# Side-chain substitutions in a minibinder against NinG

The target is recombination protein NinG from Betaproteobacteria, or possibly one domain of it: MFLFFGCVTCSLETIPQLTKRAQTAFNAYIRLRDKYLPYISCGNPLPDRPNGYDAGHYRSVGSAPNLRFNENNCHVQCKHCNNYLSGNHVQYRIGLISRIGQSAVEDLESDNEPKHYTKDDLRDLEKYYKKKRASYDREI

The starting design is a 90-residue minibinder: DQEFDQRLMRKFRKNLKRLLKYAKSKKDKKEVRKEGSKLYFLIVFGKLSRKEKKKAIKEFKKVVKKAKKGKGSPKKLLAKLVKKLKKKVK

Folding the sequences together gives this model.
């Protein structure tokens, strides 16, 4: 039996599937980056479990799809703030200013430039964030 | 300047990461993270000047050095810094 499942799988991969893979890799990087900071909007400590917390977007993917993979637009947020307070946007913004500065926050709020991702763009994003996550702990 | 805030948070991350290496148990790590959140809150919401924020991060680095040398538990050393900073914010 001589079957190259990798080659067949690559040709059948859909934009939604590739977007989910890229988002998973991106979110894993964000969780590693923010591991040593409290939650962005409430300031409570993160649990010591690596999968005990999730990334939350400042401007949602629905309202700002161009910022889906913008690192300044995504920070670890507690589940309560994300689910019950519409992401707790006011407190999120206060925390965001303290982490990236006022001008960077204003840039996020005004950035509506459309972005279109090909399948290869999404594969590249997944590869990029897997590499970035792997090398992050070497940065001091 | 956004560079100042980003550099400050990078140093905070680095110091907490290093301090956690000297917390031996999961319970100790949890308590260190709790004290770290208190310090973070004071730095971010405590209306400190840039100079005071820089000093707080330098003191955090000294806490890490003391913990490395075994001169106290990470939690107690960090809690002492938090208590000292709370007095200055009042």
């Amino acid at each position: 039996m001589f079957l190259f499942f990798g080659c067949v799988t690559c040709s059948l991969e859909t934009i939604p599937q590739l977007t989910k893979r890229a988002q998973t890799a991106f979110n894993a990087y964000i969780r590693l980056r923010d591991k040593y900071l409290p939650y962005i909007s409430c300031g409570n400590p993160l649990p010591d479990r690596p999968n005990g917390y999730d990334a939350g977007h400042y401007r949602s993917v629905g309202s700002a799809p161009n910022l889906r993979f913008n690192e300044n637009n995504c920070h670890v947020q507690c589940k309560h703030c994300n689910n019950y307070l519409s992401g707790n946007h006011v407190q999120y913004r206060i925390g965001l200013i303290s982490r990236i500065g006022q001008s960077a926050v204003e840039d996020l709020e005004s950035d509506n430039e459309p972005k279109h991702y090909t399948k290869d763009d999404l594969r590249d994003l997944e590869k990029y964030y897997k590499k970035k996550r792997a090398s992050y702990d070497r940065e001091i | 300047d956004q560079e100042f805030d980003q550099r400050l948070m990078r140093k905070f991350r680095k110091n907490l990461k290093r301090l956690l290496k000297y917390a031996k148990s999961k319970k100790d790590k949890k308590e260190v993270r709790k004290e770290g959140s208190k310090l973070y809150f004071l730095i971010v919401f405590g209306k400190l000047s840039r100079k005071e924020k820089k000093k707080a991060i330098k003191e955090f680095k000294k806490v890490v050095k003391k913990a490395k040398k075994g001169k106290g538990s990470p939690k107690k050393l960090l809690a002492k810094l938090v208590k000292k900073l709370k007095k200055k914010v009042k």

The site comprises a target loop region from Tyr36 to Asp48 and nearby helical residues, including Arg33, Lys35, Ser98 and Arg99. The binder meets it mainly with its first two helices. All structures and binding outcomes here are predicted in silico, not measured.

## Round 1: E3V

Glu3, in the binder's N-terminal loop, makes no steady target contact. Owing to E3V, the modelled complex strengthens, and this variant becomes the current lead. Val3 rests against target Gly101, so the gain may reflect a small nonpolar contact or simply removal of the acid.

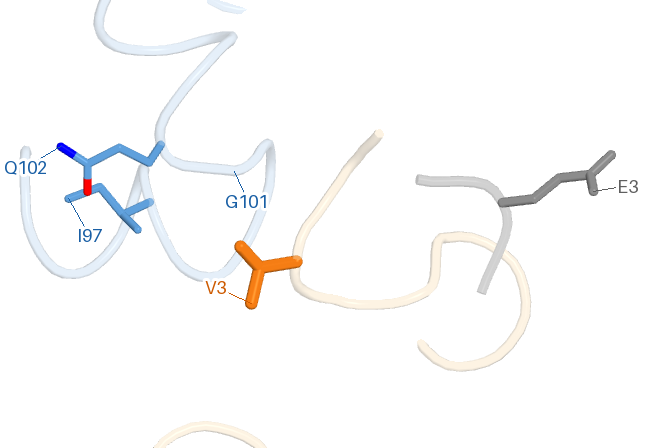
E3V near target Ile97, Gly101 and Gln102, with the old binder laid onto the new pose (old side chain gray, new orange, target blue). Dashes in these pictures mark polar contacts in a single prediction; the text counts only contacts that most of the models share.

## Round 2: R13Y

Arg13, in helix 1, hydrogen-bonds to the backbone of target Arg33 and lies against target Tyr36 and Leu37. In our computational screen, R13Y is predicted to weaken binding severely and is discarded. No reliable pose emerges, perhaps because a rigid ring cannot fit where a flexible chain does.

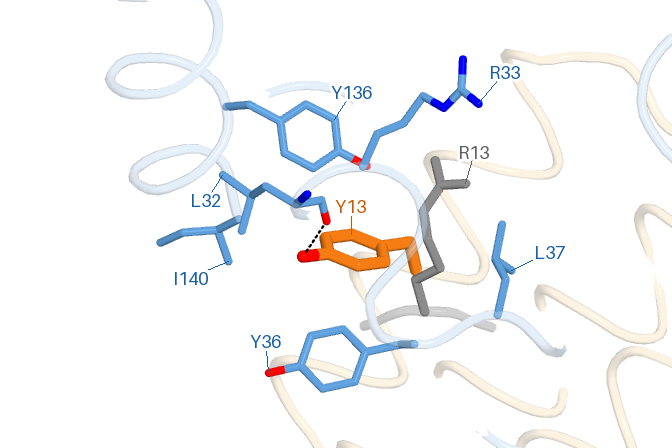
R13Y among target Arg33, Tyr36, Leu37 and Tyr136.

## Round 3: S37A and V89A

Ser37, in helix 2, sits against target Pro38 and Pro45, while Val89, in helix 4, has no steady partner. With S37A and V89A, predicted affinity rises, and both are carried forward. Ala37 keeps the proline contacts and Ala89 gains none. Alanine plausibly suits these nonpolar rings and favors the helix, but neither substitution is isolated.

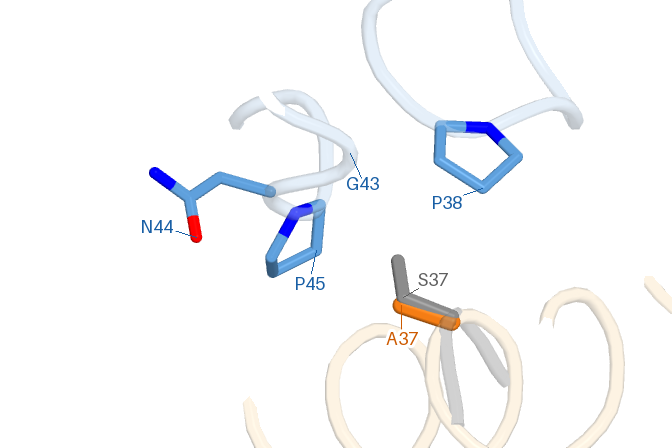
S37A beside target Pro38 and Pro45.

## Round 4: R33E and F41Y

In helix 2, the binder's Arg33 forms a salt bridge with target Asp48 and hydrogen-bonds to the target's Lys35 backbone; Phe41 covers target Gly43. Under R33E and F41Y, the modelled complex weakens sharply, and the pair is dropped. The pose becomes uncertain. Repulsion between Glu33 and Asp48 is a likely cause, although Tyr41 may contribute.

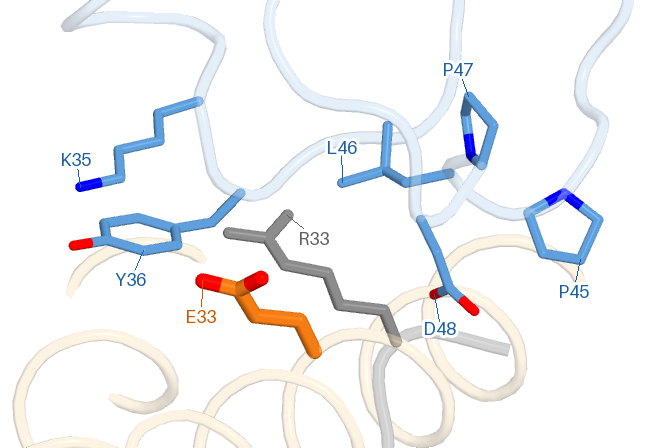
R33E near target Lys35 and Asp48.

## Round 5: K14R and F41N

Lys14, in helix 1, lacks a steady contact, and Phe41 lies on target Gly43. Our screen predicts that K14R with F41N strengthens binding, and both join the current lead. Arg14 remains unengaged, whereas Asn41 hydrogen-bonds to the Gly43 backbone, a plausible use for a short amide beside an exposed loop. Binder Gln6 also gains a bond to the backbone of target Arg99, while some contacts lapse, including Ala37 with target Pro38. The credit cannot be apportioned.

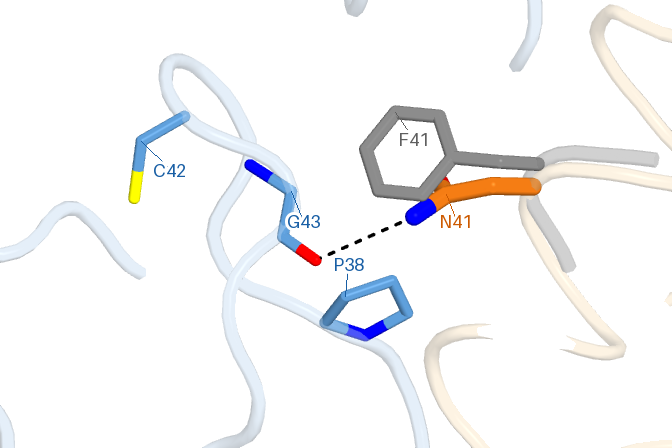
F41N beside target Pro38, Cys42 and Gly43.

## Round 6: K29R and V44T

In helix 2, Lys29 touches target Asp48 and Val44 grazes target Ser98. When the binder is modified through K29R and V44T, its predicted affinity holds steady, so neither is kept. Arg29 forms a salt bridge with Asp48 and Thr44 settles against Ser98, without evident benefit.

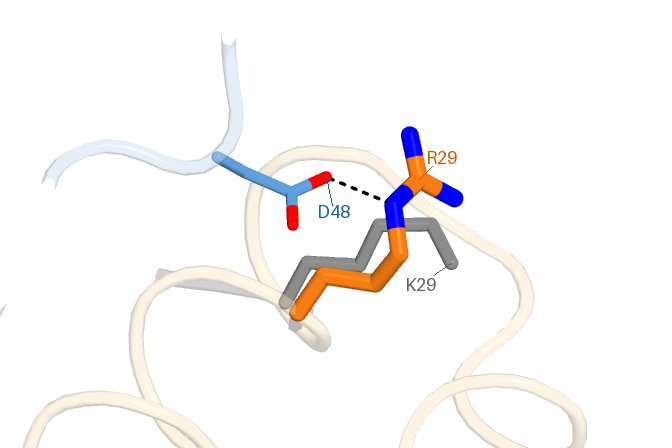
K29R next to target Asp48.

## Round 7: L20K and Y40K

Leu20, in helix 1, rests on target Tyr36. Tyr40, in helix 2, covers target Leu37 and Pro38 and hydrogen-bonds to target Arg99. Owing to L20K and Y40K, the computed complex weakens greatly, and the variant is rejected. It has no dependable pose. Either lysine could be responsible, since both put charge against nonpolar surface, and Lys40 would also approach the positive Arg99.

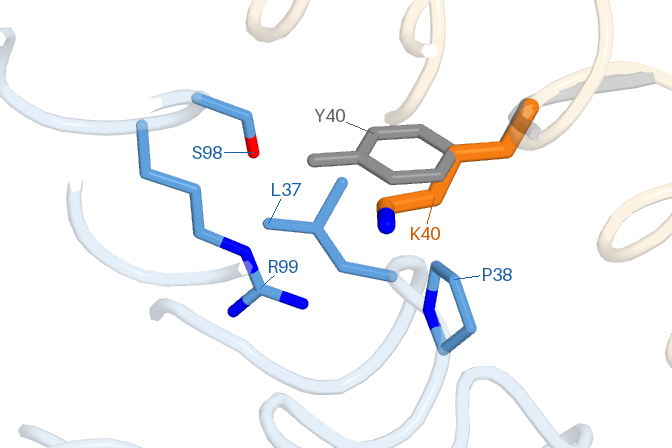
Y40K near target Leu37, Pro38 and Arg99, with the variant laid onto the earlier design's pose.

## Round 8: F4H

Phe4, in the N-terminal loop, has no lasting target contact. F4H is predicted to leave binding essentially unchanged and is not adopted. His4 is equally detached, which probably explains the tolerance.

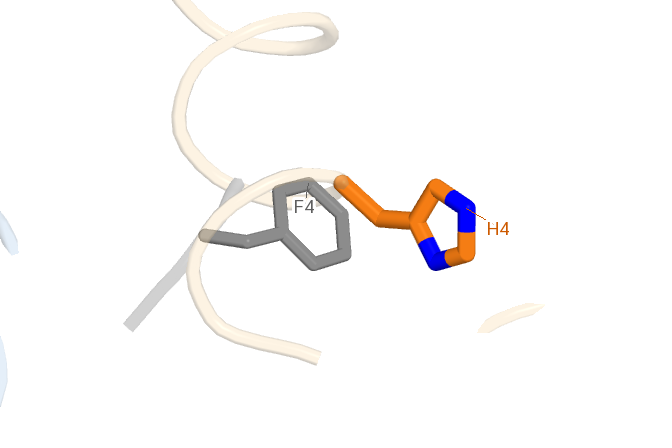
F4H, with the old binder laid onto the new pose and no target residue close enough to draw.

## Round 9: R14K and G46K

Neither Arg14 nor Gly46, in the loop after helix 2, steadily engages the target. With R14K and G46K, predicted affinity stays level, and the current lead stands. Neither lysine finds a partner. That position 14 can revert suggests, without proving, that Asn41 supplies the gain in round 5.

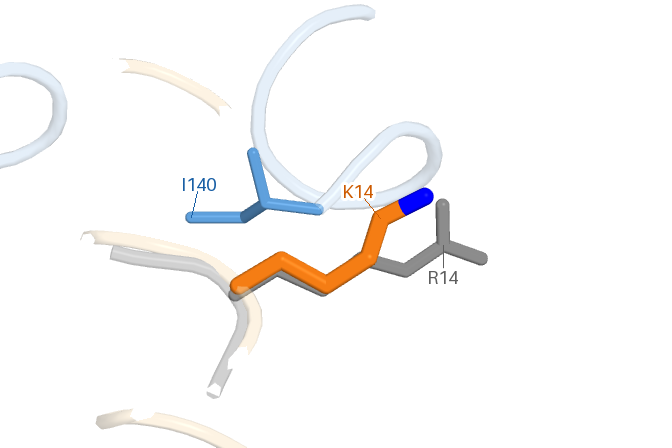
R14K near target Ile140.

## Round 10: K29R

Lys29, which touches target Asp48, is now substituted alone. After K29R, the modelled complex remains about as stable as before, and lysine is retained. The salt bridge forms again, but may add little because the binder's Arg33 already pairs with that acid.

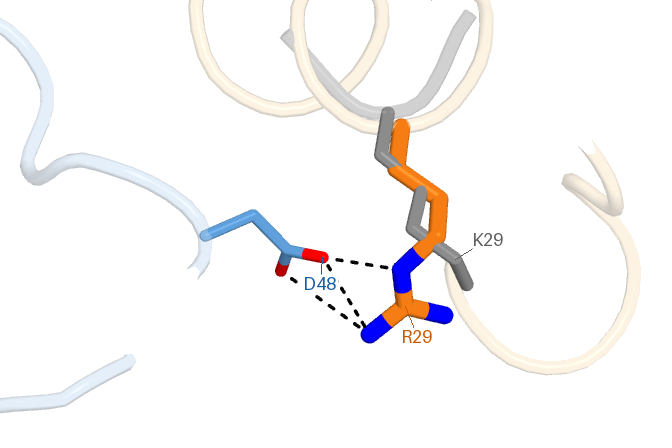
K29R beside target Asp48.

## Round 11: A37G and N41R

Ala37 sits on target Pro45, and Asn41 bonds to the target's Gly43 backbone. In the screen, A37G with N41R is predicted to weaken binding greatly, and both are dropped. Gly37 only brushes target Pro38 and Gly43, while Arg41 keeps the backbone bond and adds one to target Asn44. The pose shifts, pulling binder Met9 and Tyr40 off target Leu37. Loss of the alanine methyl, the bulk of arginine, or both may be responsible.

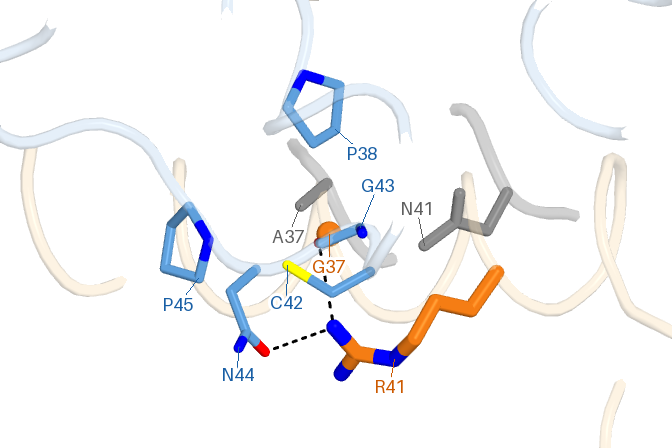
N41R and A37G along target Pro38, Gly43, Asn44 and Pro45.

## Round 12: Y40F

Tyr40 lies over target Leu37 and Pro38 and hydrogen-bonds to target Arg99. Through Y40F, the binder loses a hydroxyl, and its predicted affinity holds steady; the current lead is unchanged. Phe40 contacts the same residues without the bond, suggesting that the ring matters more than the hydroxyl.

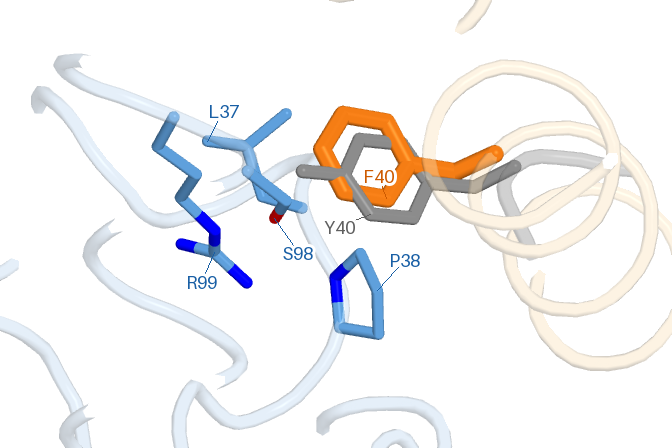
Y40F against target Leu37, Pro38 and Arg99.

## Round 13: Y40N and F45L

Tyr40 spans target Leu37, Pro38 and Arg99, and Phe45, in helix 2, rests on target Ser98. Owing to Y40N and F45L, the modelled complex weakens, and neither is kept. Asn40 retains only Pro38, Leu45 skims target Ile94, and binder Met9 loses target Leu37 and Arg99. The smaller side chains probably cover too little surface, though their effects are not separated.

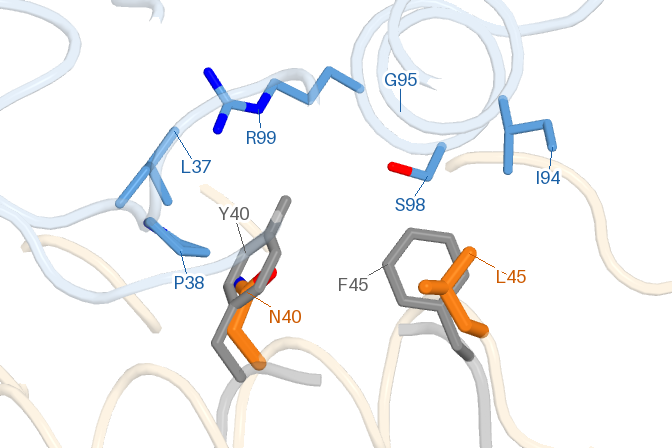
Y40N and F45L near target Leu37, Pro38, Ile94, Ser98 and Arg99.

## Round 14: R13M

Arg13 lies along target Tyr36 and Leu37, bonding to the target's Arg33 backbone and to target Tyr136. R13M is predicted to leave binding much the same and is not carried forward. Met13 keeps the packing without the hydrogen bonds. Taken with R13Y, this suggests that a long, flexible shape matters more here than charge.

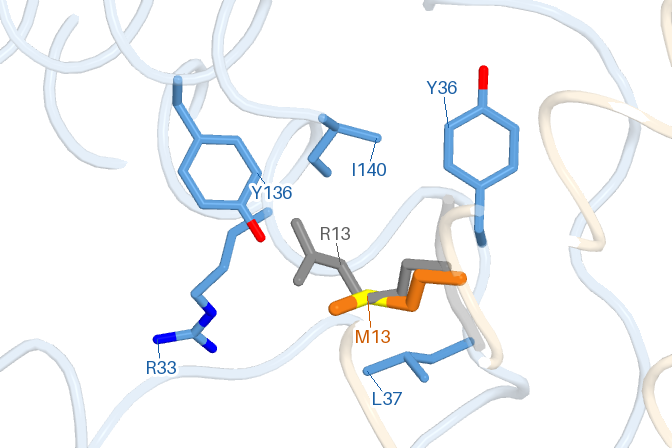
R13M among target Arg33, Tyr36, Leu37 and Tyr136.

## Round 15: R33H

The binder's Arg33 links the target's Lys35 backbone and Asp48. With R33H, predicted affinity falls, so arginine stays. His33 hydrogen-bonds to Asp48 but loses the salt bridge and the backbone bond, probably because it is shorter and largely uncharged.

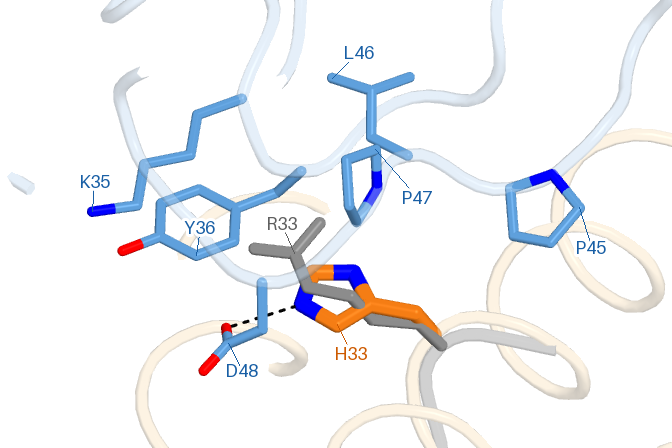
R33H near target Lys35 and Asp48.

## Round 16: R33W

The same arginine, paired with target Asp48 and the Lys35 backbone, is replaced by a larger ring. Under R33W, the computed complex weakens drastically, and the variant is set aside. Trp33 touches target Tyr36 and Leu46 and hydrogen-bonds to Asp48, yet added packing apparently cannot replace arginine's charge and backbone bond.

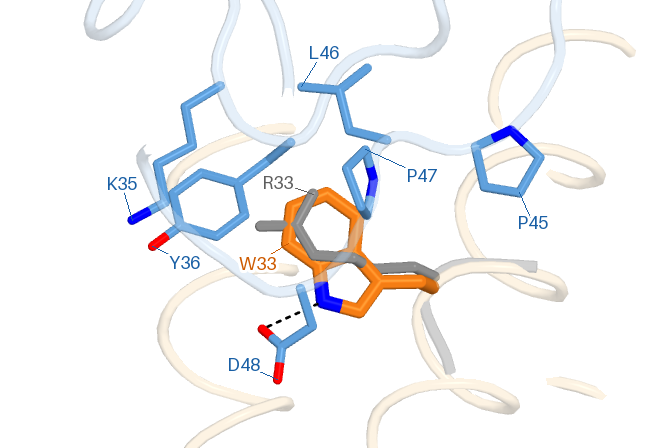
R33W among target Lys35, Tyr36, Leu46 and Asp48.

## Round 17: A37L

Ala37 presents its methyl group to target Pro45. Our screen predicts that A37L weakens binding severely, and alanine is retained. No trustworthy pose results. Since serine and alanine both fit, leucine is probably too large for the space beside the target loop.

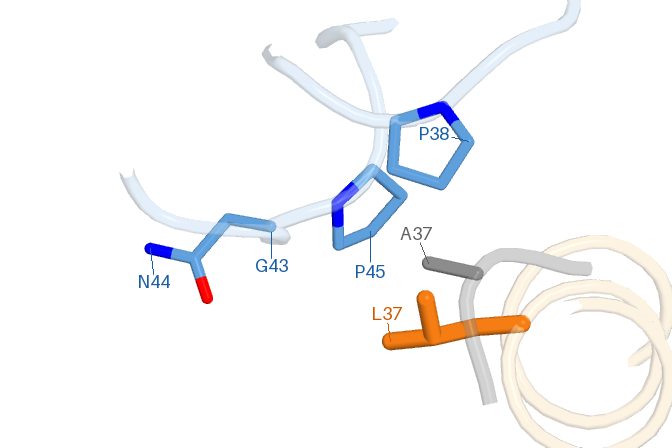
A37L beside target Pro38 and Pro45.

## Round 18: V3Y

Val3 now only grazes target Ile100 and Gly101. With V3Y, predicted affinity holds steady, and the substitution is not adopted. Tyr3 makes no steady contact, so the gain in round 1 may owe more to losing glutamate than to valine's packing.

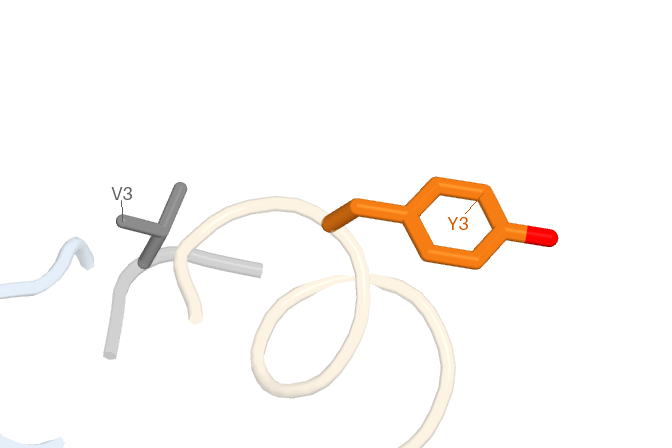
V3Y, with the old binder laid onto the new pose and no target residue close enough to draw.

## The final design and what the target favors

The best design is that of round 5, carrying E3V, K14R, S37A, F41N and V89A: DQVFDQRLMRKFRRNLKRLLKYAKSKKDKKEVRKEGAKLYNLIVFGKLSRKEKKKAIKEFKKVVKKAKKGKGSPKKLLAKLVKKLKKKAK

Its modelled interface is confident, and its predicted binding is far stronger than that of the starting design.

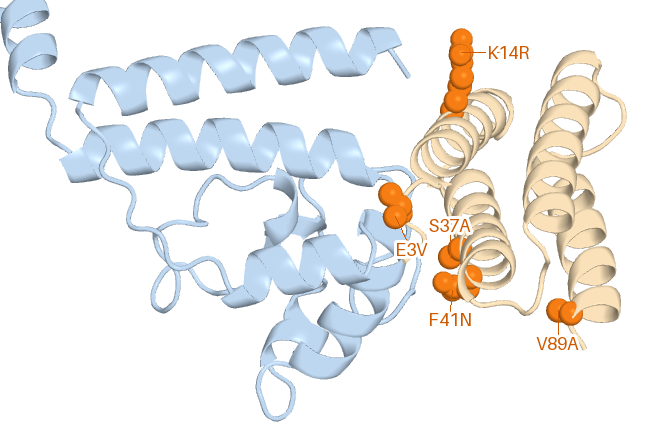
The final complex, with the target pale blue, the binder pale orange and side chains that differ from the start as orange spheres.

The predictions favor nonpolar cover for the target's Tyr36, Leu37 and Pro38. Binder position 13 suits a long, flexible side chain, arginine or methionine, and position 40 an aromatic ring, with or without its hydroxyl. Met9, Leu16, Leu20 and Phe45 supply further packing, although none is tested alone.

Along the target loop, the predictions favor arginine at binder position 33 for Asp48 and the Lys35 backbone, and a small residue at 37 against Pro45. Alanine at 37 and asparagine at 41, which bonds to the Gly43 backbone, are the likely preferences, though each arrives with a second substitution. An uncharged residue is preferred to glutamate at position 3.

The models argue against tyrosine at 13, histidine or tryptophan at 33, and leucine at 37. Evidence from paired substitutions also cautions against an acid at 33, lysine at 20 or 40, smaller side chains at 40 and 45, and glycine at 37 with arginine at 41. Extra contacts alone, such as a salt bridge from position 29, need not improve predicted binding.